# Fitting a nanobody to a Streptomyces WYL domain protein

How does a binder grip a surface where greasy side chains lie among charged ones? Covering a leucine or valine sheds water, which is usually favorable, but covering a neighboring glutamate is costly unless something replaces the water's hydrogen bonds. That is the problem posed by this site, made mostly of β-strands, on a WYL domain-containing protein from Streptomyces. The binder is a 126-residue nanobody.

Target sequence, possibly a single domain of the protein: MHRDEAVVRLAPGTRLTGPAVRAVDANGLTGDDGWTVATVPIESVEHAHDEFLRLGTAIEVLEPPELRARITATVTALARTYA

Starting nanobody: EVQLVESGGGLVQPGGSLRLSCAASGRTDSVKWLAWFRQAPGQEREFVAGIYLSRGLRLYADSVRGRFTNSRDNSKNTLYLQMNSLRAEDTAVYYCAASTTPSLYWSRKPESFDYWGQGTLVTVSS

Here is the predicted structure of the unmutated complex.
Amino acid sequence: MHRDEAVVRLAPGTRLTGPAVRAVDANGLTGDDGWTVATVPIESVEHAHDEFLRLGTAIEVLEPPELRARITATVTALARTYA
Amino acid sequence: EVQLVESGGGLVQPGGSLRLSCAASGRTDSVKWLAWFRQAPGQEREFVAGIYLSRGLRLYADSVRGRFTNSRDNSKNTLYLQMNSLRAEDTAVYYCAASTTPSLYWSRKPESFDYWGQGTLVTVSS
Repeated sequence: MHRDEAVVRLAPGTRLTGPAVRAVDANGLTGDDGWTVATVPIESVEHAHDEFLRLGTAIEVLEPPELRARITATVTALARTYA
Repeated sequence: EVQLVESGGGLVQPGGSLRLSCAASGRTDSVKWLAWFRQAPGQEREFVAGIYLSRGLRLYADSVRGRFTNSRDNSKNTLYLQMNSLRAEDTAVYYCAASTTPSLYWSRKPESFDYWGQGTLVTVSS
């Protein structure tokens, strides 16, 4: 079965929802800084963009490049709005 | 093609330290993930530590976190594993592995890795 996925870094204590919780439990690896890296399923890049933005600075998207770029564009626009 | 060559294995006493090296050569520009696995007799290969190369993120299995440190020399394409506070249960053949696929599961599954070294034996014994 082929499906969309993202590789993310999660701050300590950050919880995703639904199938992503099980994916983090199954494949998450914790780094030197206490953050957990995991591959999680996503419905689409567009859906994941909205979901992950709700987590603010508690999440960093590593892959795919399209999702990371969309997040970057939104954060850049937000930074200009509040500057 | 990517070639991986491990070195640095040997016999060490409990509580001791050892440093493993993994030299990567060939088409290494496509490598996304470099990792150490280990396999004790009668056990499956298990993930030990890895580096996600694009961000330099260093990640560890819980059983070694705090005792082992991985690192990378970018100029030499070499992955290191510094193993401190070694225990008898760390005895295993240690393998270097590489993955080129960006959509890999970060699971502890060896089948997610495309290239493997020959392994280097670490024995922790009195």

Every complex here is a computer model, and every binding outcome is a prediction drawn from such models, not a measurement. Residues are numbered sequentially along each chain, without an antibody numbering scheme.

At the outset, the nanobody's W33, F47, L59 and R108 gather around target L29. Its CDR2 loop reaches the target's acidic E60 and D32, while CDR3 lies against target E5 and T39. Each step mutates the parent, meaning the best design so far.

## CDR3 along the target's strands

What happens when a proline in CDR3 becomes aspartate? P102D is predicted to strengthen binding. The proline only grazed target V7 and E63, and the aspartate has no lasting contact at all. The changes come next door: the binder's S103 and the backbone of its L104 now hydrogen-bond to target E63, and its Y105 meets target H2, although framework Y60 stops packing on target D32. Proline restricts the backbone, so removing it may let the loop settle against the strand. P102D is carried forward.

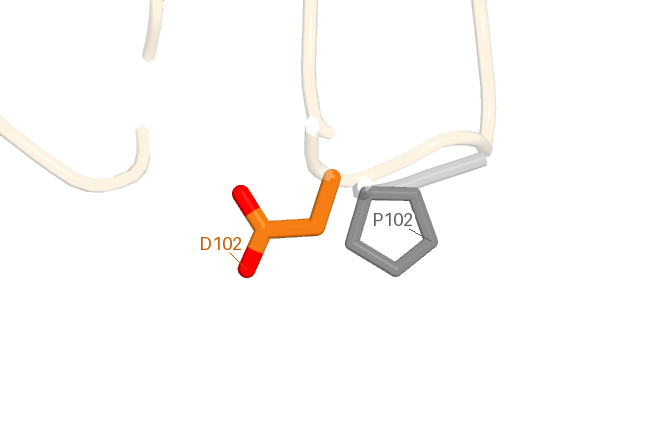
P102D with the old binder overlaid on the new pose, old side chain gray and new one orange; target residues, blue in these close-ups, are too distant to be drawn here. Each close-up shows one of several predicted models, with close polar atoms joined by dashes; some don't hold up in repeat predictions, and the text doesn't count them.

How does a phenylalanine fare farther along the loop? S107F gives a predicted loss. The serine scarcely reached target L29, whereas the ring packs on both L29 and V37, and a few contacts appear elsewhere. However, the binder's S103 and L104 both lose their hydrogen bonds to target E63. The added bulk seems to displace the loop, and the parent stays.

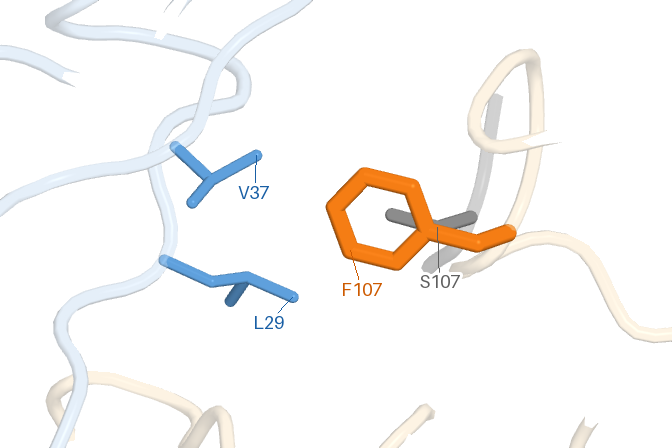
S107F with target L29 and V37.

And exchanging one CDR3 aromatic for another? With W106Y, the modelled interaction gets stronger. Tryptophan packed on target E5; tyrosine packs there too and adds a hydrogen bond to it. The binder's W33 also settles onto target L29, while its L104 leaves target V7. Either the new bond or the easier fit of a smaller side chain could be responsible. The parent now carries P102D+W106Y.

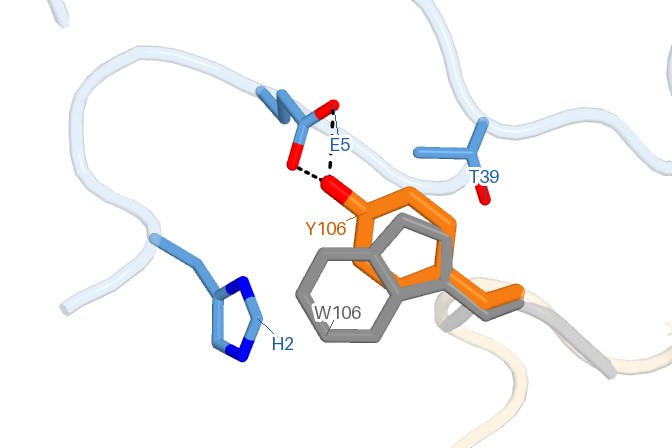
W106Y with target H2, E5 and T39.

## CDR2 and the aromatic stretch of CDR3

Can lysine stand in for arginine in CDR2? R58K leaves predicted binding essentially unchanged. The arginine formed a salt bridge with target D32, while the lysine merely brushes target T30, G31 and D32. This bridge apparently contributes little, as is common for ion pairs exposed to water. The parent keeps R58.

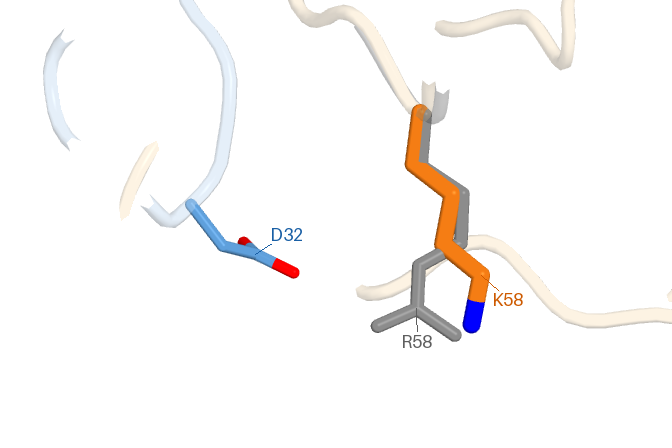
R58K with target D32.

What about an isoleucine in each loop? L59I+Y105I brings a large predicted loss and is discarded. In the parent, L59 rests on target L29 and V37. Y105 spreads across target H2, E5, A6, V7, T39 and E63, and hydrogen-bonds to the E5 backbone. The variant cannot be placed reliably on the target, so its contacts are unknown. Isoleucine branches closer to the backbone than leucine and lacks tyrosine's ring and hydroxyl, so either mutation could be at fault.

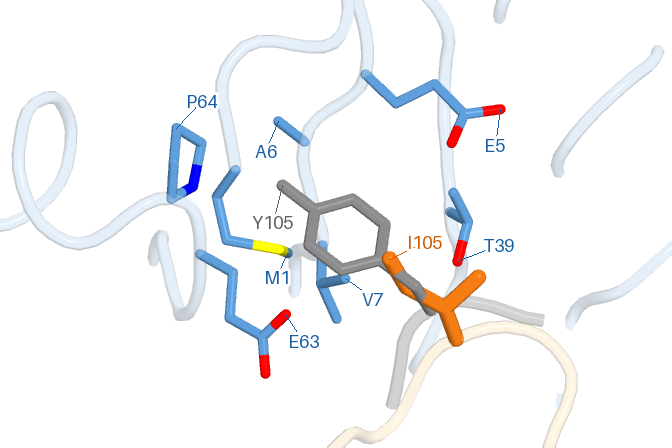
Y105I with nearby target residues, including E5, V7, T39 and E63.

Suppose a CDR2 arginine becomes an uncharged ring? R55F is predicted to weaken binding. The arginine sits in mixed company: it forms a salt bridge with target E60 and packs on L62, but is also near the target's positive R9 and R68. Phenylalanine removes that repulsion and packs on L62 and R68, yet leaves E60 without its partner. The bridge appears to outweigh the nearby like charges, and R55 stays.

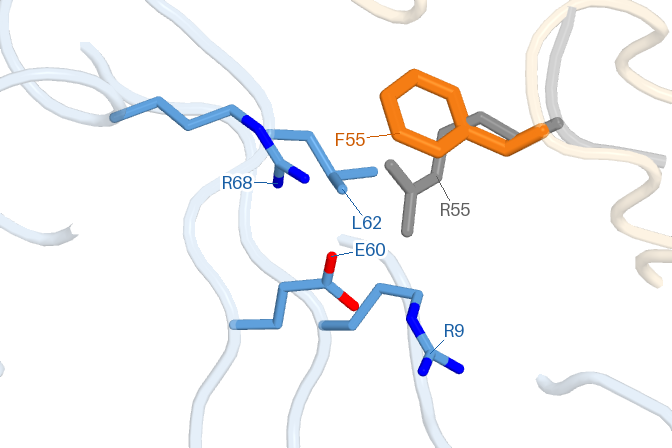
R55F with target R9, E60, L62 and R68.

What if two neighbors in CDR3 change together? Under L104I+Y105A, the modelled interaction gets much weaker. I104 keeps the leucine's backbone hydrogen bond to target E63 and packs on target V7, V37 and L62. Alanine, however, makes only glancing contact where tyrosine covered a broad surface, and the binder's W33 leaves target L29. The missing ring is a plausible cause, though the paired mutations cannot be separated. Neither is kept.

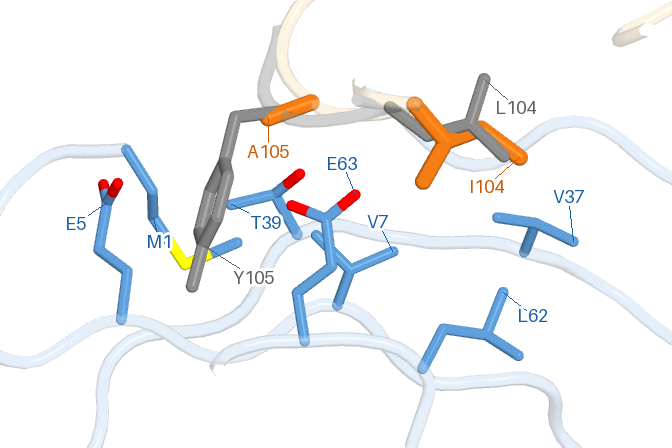
L104I+Y105A with target residues including E5, V7, V37, T39, L62 and E63.

## CDR3 beside the target's helix

What comes of removing one CDR3 arginine and adding another? R108N+S112R yields a predicted gain. R108 packed on target N27 and L29 and hydrogen-bonded to the backbone of G28. The shorter asparagine keeps that packing and bonds instead to the backbone of target A26, in a helix. The binder's L104 also gains packing on target V37, and its Y106 on T39. Position 112 has no persistent target contact as either serine or arginine. The visible changes point toward N108, but the credit belongs to the pair, and both join the parent.

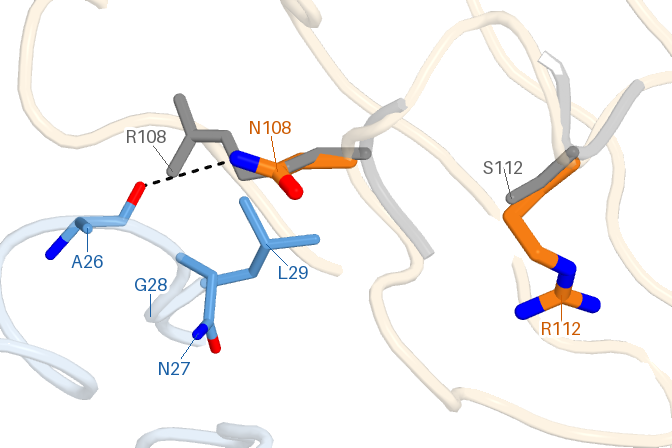
R108N+S112R with target A26, N27, G28 and L29.

Would valine serve in place of that asparagine? N108V is predicted to weaken binding. Valine still packs on target L29, but it loses N27 and has no polar group to offer the A26 backbone. The binder's L104 lets go of target V37 and its Y106 of T39, and new contacts with target D32 do not compensate. Since both arginine and asparagine bonded to the target's backbone here, this position seems to favor a hydrogen-bond donor. N108 remains.

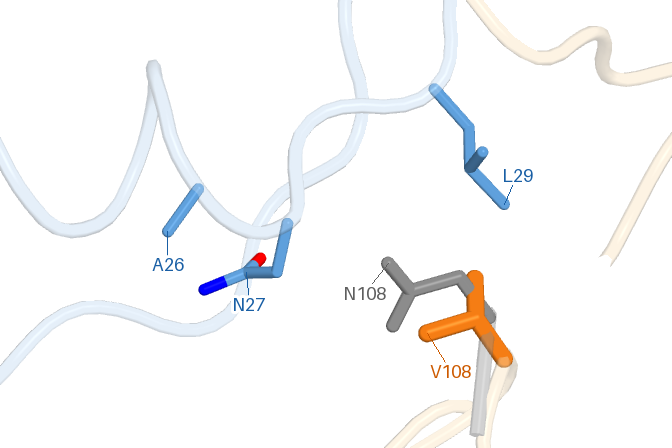
N108V with target A26, N27 and L29.

## Around target L29 and V37

How does the complex respond when leucines in both loops turn polar? L59T+L104N produces a large predicted loss. T59 still touches target L29 and V37, but N104 loses both the packing on V37 and the backbone bond to target E63. The nanobody shifts, so that its K32 and Y52 now engage E63, while its W33, S103 and Y105 lose contacts. Polar side chains probably suit this greasy patch poorly, although the share of each mutation is unclear. The parent is unchanged.

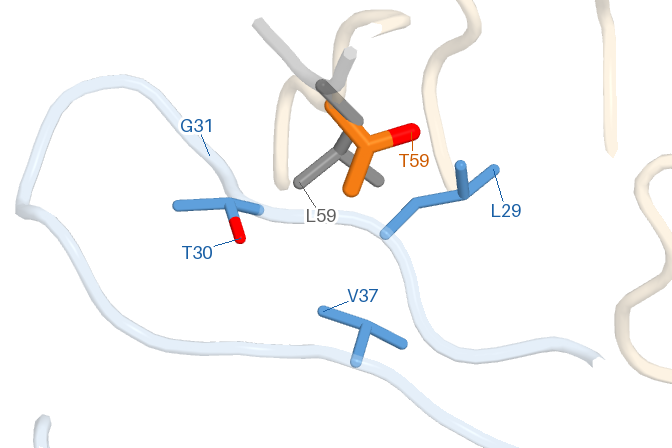
L59T with target L29, T30, G31 and V37.

What if the CDR3 leucine alone changes, and stays hydrophobic? With L104V, the modelled interaction gets far weaker. Valine packs on target V7 and L62 instead of V37, and the backbone bond to target E63 disappears. The binder's W33 also loses target L29, and its N108 loses the bond to A26. Greasiness alone is evidently insufficient: leucine's reach and shape may be what position the loop. L104 is retained.

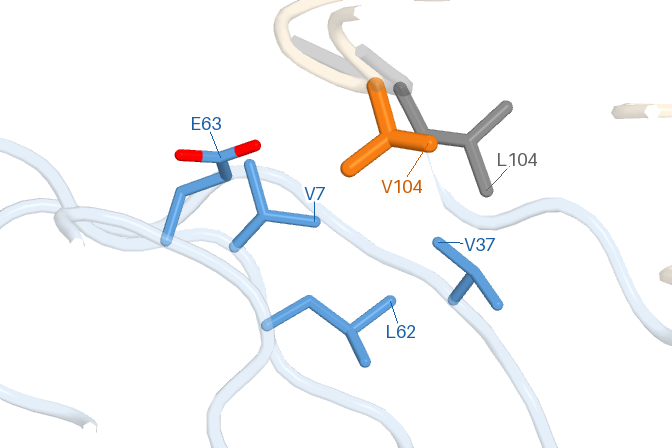
L104V with target V7, V37, L62 and E63.

And a larger hydrophobe in place of the CDR2 leucine? L59F is predicted to weaken binding sharply. The ring keeps leucine's contacts with target L29 and V37 and adds G31, but again the binder's W33 parts from L29 and its N108 from A26. The space may be too tight for a ring, which would then prop the surrounding surfaces apart. The mutation is dropped.

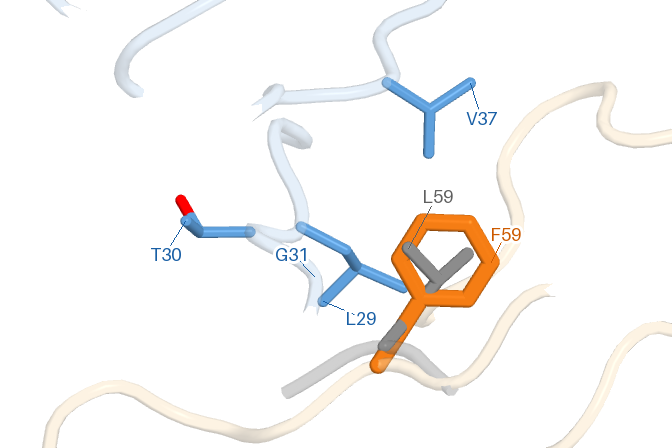
L59F with target L29, T30, G31 and V37.

Does S107F behave differently now that its neighbors are Y106 and N108? On this parent it gives a large predicted loss. As before, the ring packs on target L29 and V37, where serine made little contact. The binder gains contacts around target D32, but its W33 loses L29, its L104 loses V37, and its S103 loses the bond to E63. Crowding is the likely explanation on both parents, and the serine stays.

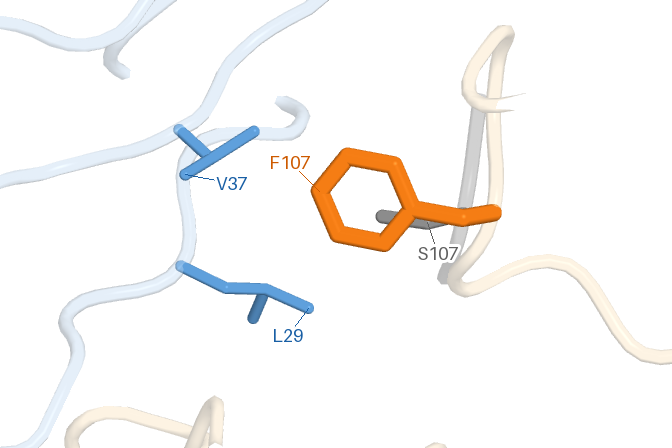
S107F on the updated parent, with target L29 and V37.

## Side chains across CDR2 and CDR3

How does a ring bearing a hydroxyl do at position 55? R55Y makes the modelled interaction weaker. Tyrosine keeps the packing on target L62, but no hydrogen bond replaces arginine's salt bridge to E60. Together with the phenylalanine result, this suggests that the positive charge matters. The parent keeps its arginine.

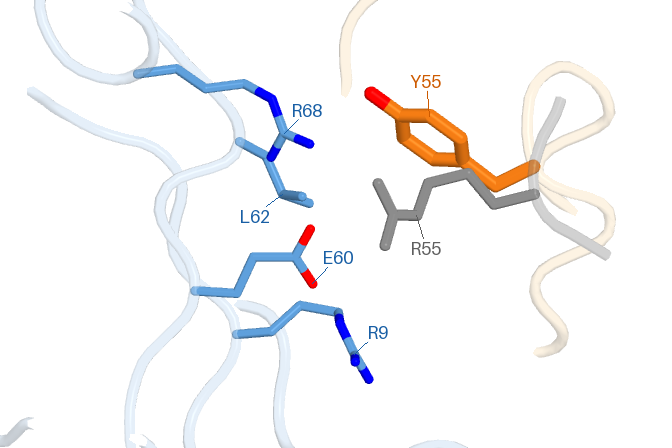
R55Y with target R9, E60, L62 and R68.

What happens if position 106 gives up its ring? Y106L brings neither a clear predicted gain nor a loss. Leucine retains the packing on target N27 and T39 and the backbone hydrogen bond to T39, while losing all contact with target E5. The tyrosine's bond to E5 therefore looks dispensable, and its earlier advantage over tryptophan may have owed more to size. Y106 stays in the parent.

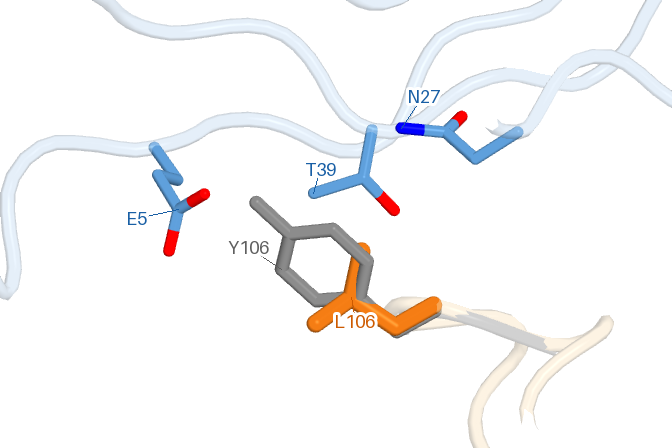
Y106L with target E5, N27 and T39.

How about a negative charge at position 59? L59D causes a large predicted loss, and the modelling finds no dependable arrangement for the complex. Aspartate is about as large as leucine, but in the parent's pose its carboxylate would face target L29 and V37, which cannot replace the water it sheds. That cost probably explains the result. L59 is kept.

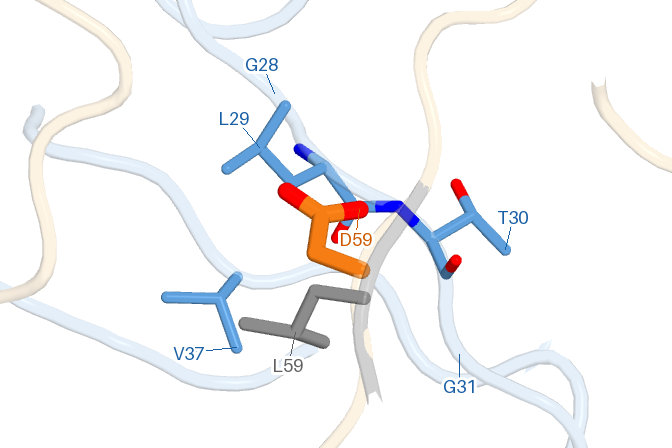
L59D overlaid on the parent's pose, with target G28, L29, T30, G31 and V37.

What does swapping another CDR2 leucine for its isomer do? L57I is predicted to weaken binding. Both side chains only skim target R9, so the local contacts do not explain the outcome. Farther away, the binder's W33 loses target L29 and its N108 loses the bond to A26, which hints at a change in how the nanobody sits. The parent stands.

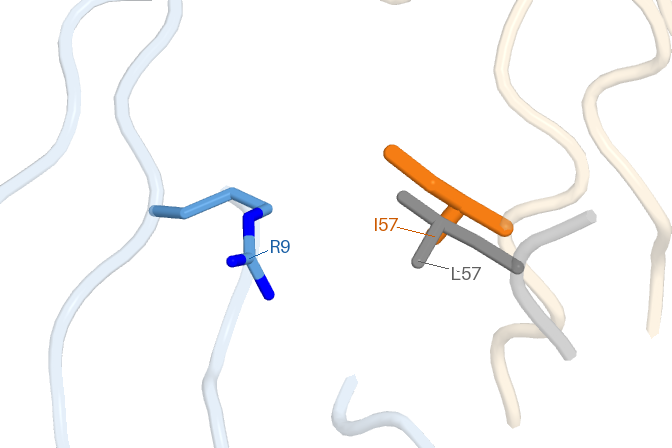
L57I with target R9.

## What this target asks of a binder

The best design carries P102D+W106Y+R108N+S112R. It shows a large predicted gain over the starting nanobody, and its interface is modelled with confidence.

Its sequence: EVQLVESGGGLVQPGGSLRLSCAASGRTDSVKWLAWFRQAPGQEREFVAGIYLSRGLRLYADSVRGRFTNSRDNSKNTLYLQMNSLRAEDTAVYYCAASTTDSLYYSNKPERFDYWGQGTLVTVSS

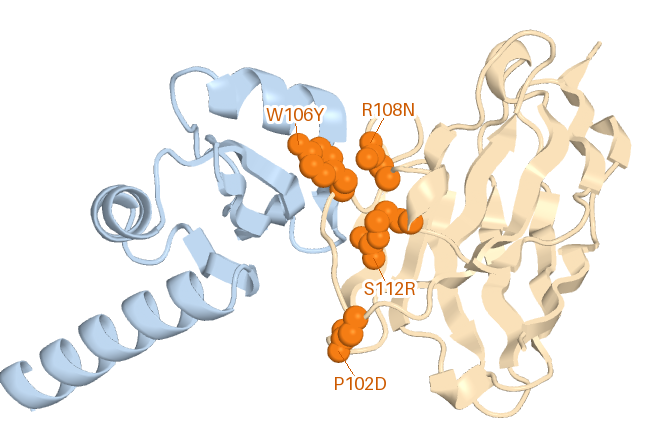
The final complex, with the target pale blue, the binder pale orange and the side chains that differ from the start shown as orange spheres.

The predictions favor a closely fitted hydrophobic center, with the binder's W33, F47 and L59 on target L29, and its L59 and L104 on target V37. Leucine is the preferred shape at both 59 and 104, and position 107 does better with a small serine than with a ring.

Around that center, they favor polar partners for the target. These are the binder's R55 for target E60, its S103 and L104 backbone for E63, and a donor such as N108 for the A26 backbone. Aspartate is preferred to proline at 102, apparently through its effect on the loop. The binder's Y105 covers target E5, V7 and T39 and looks worth keeping, though it was never mutated alone. There is more freedom at 106, where tyrosine or leucine serves, and at 58, where lysine does as well as arginine.

The predictions argue against charge or extra bulk at 59, valine at 104 or 108, uncharged rings at 55, and isoleucine at 57. They also warn against judging a mutation by its own contacts: a side chain can touch more of this target and still bring a predicted loss when its neighbors lose their hold.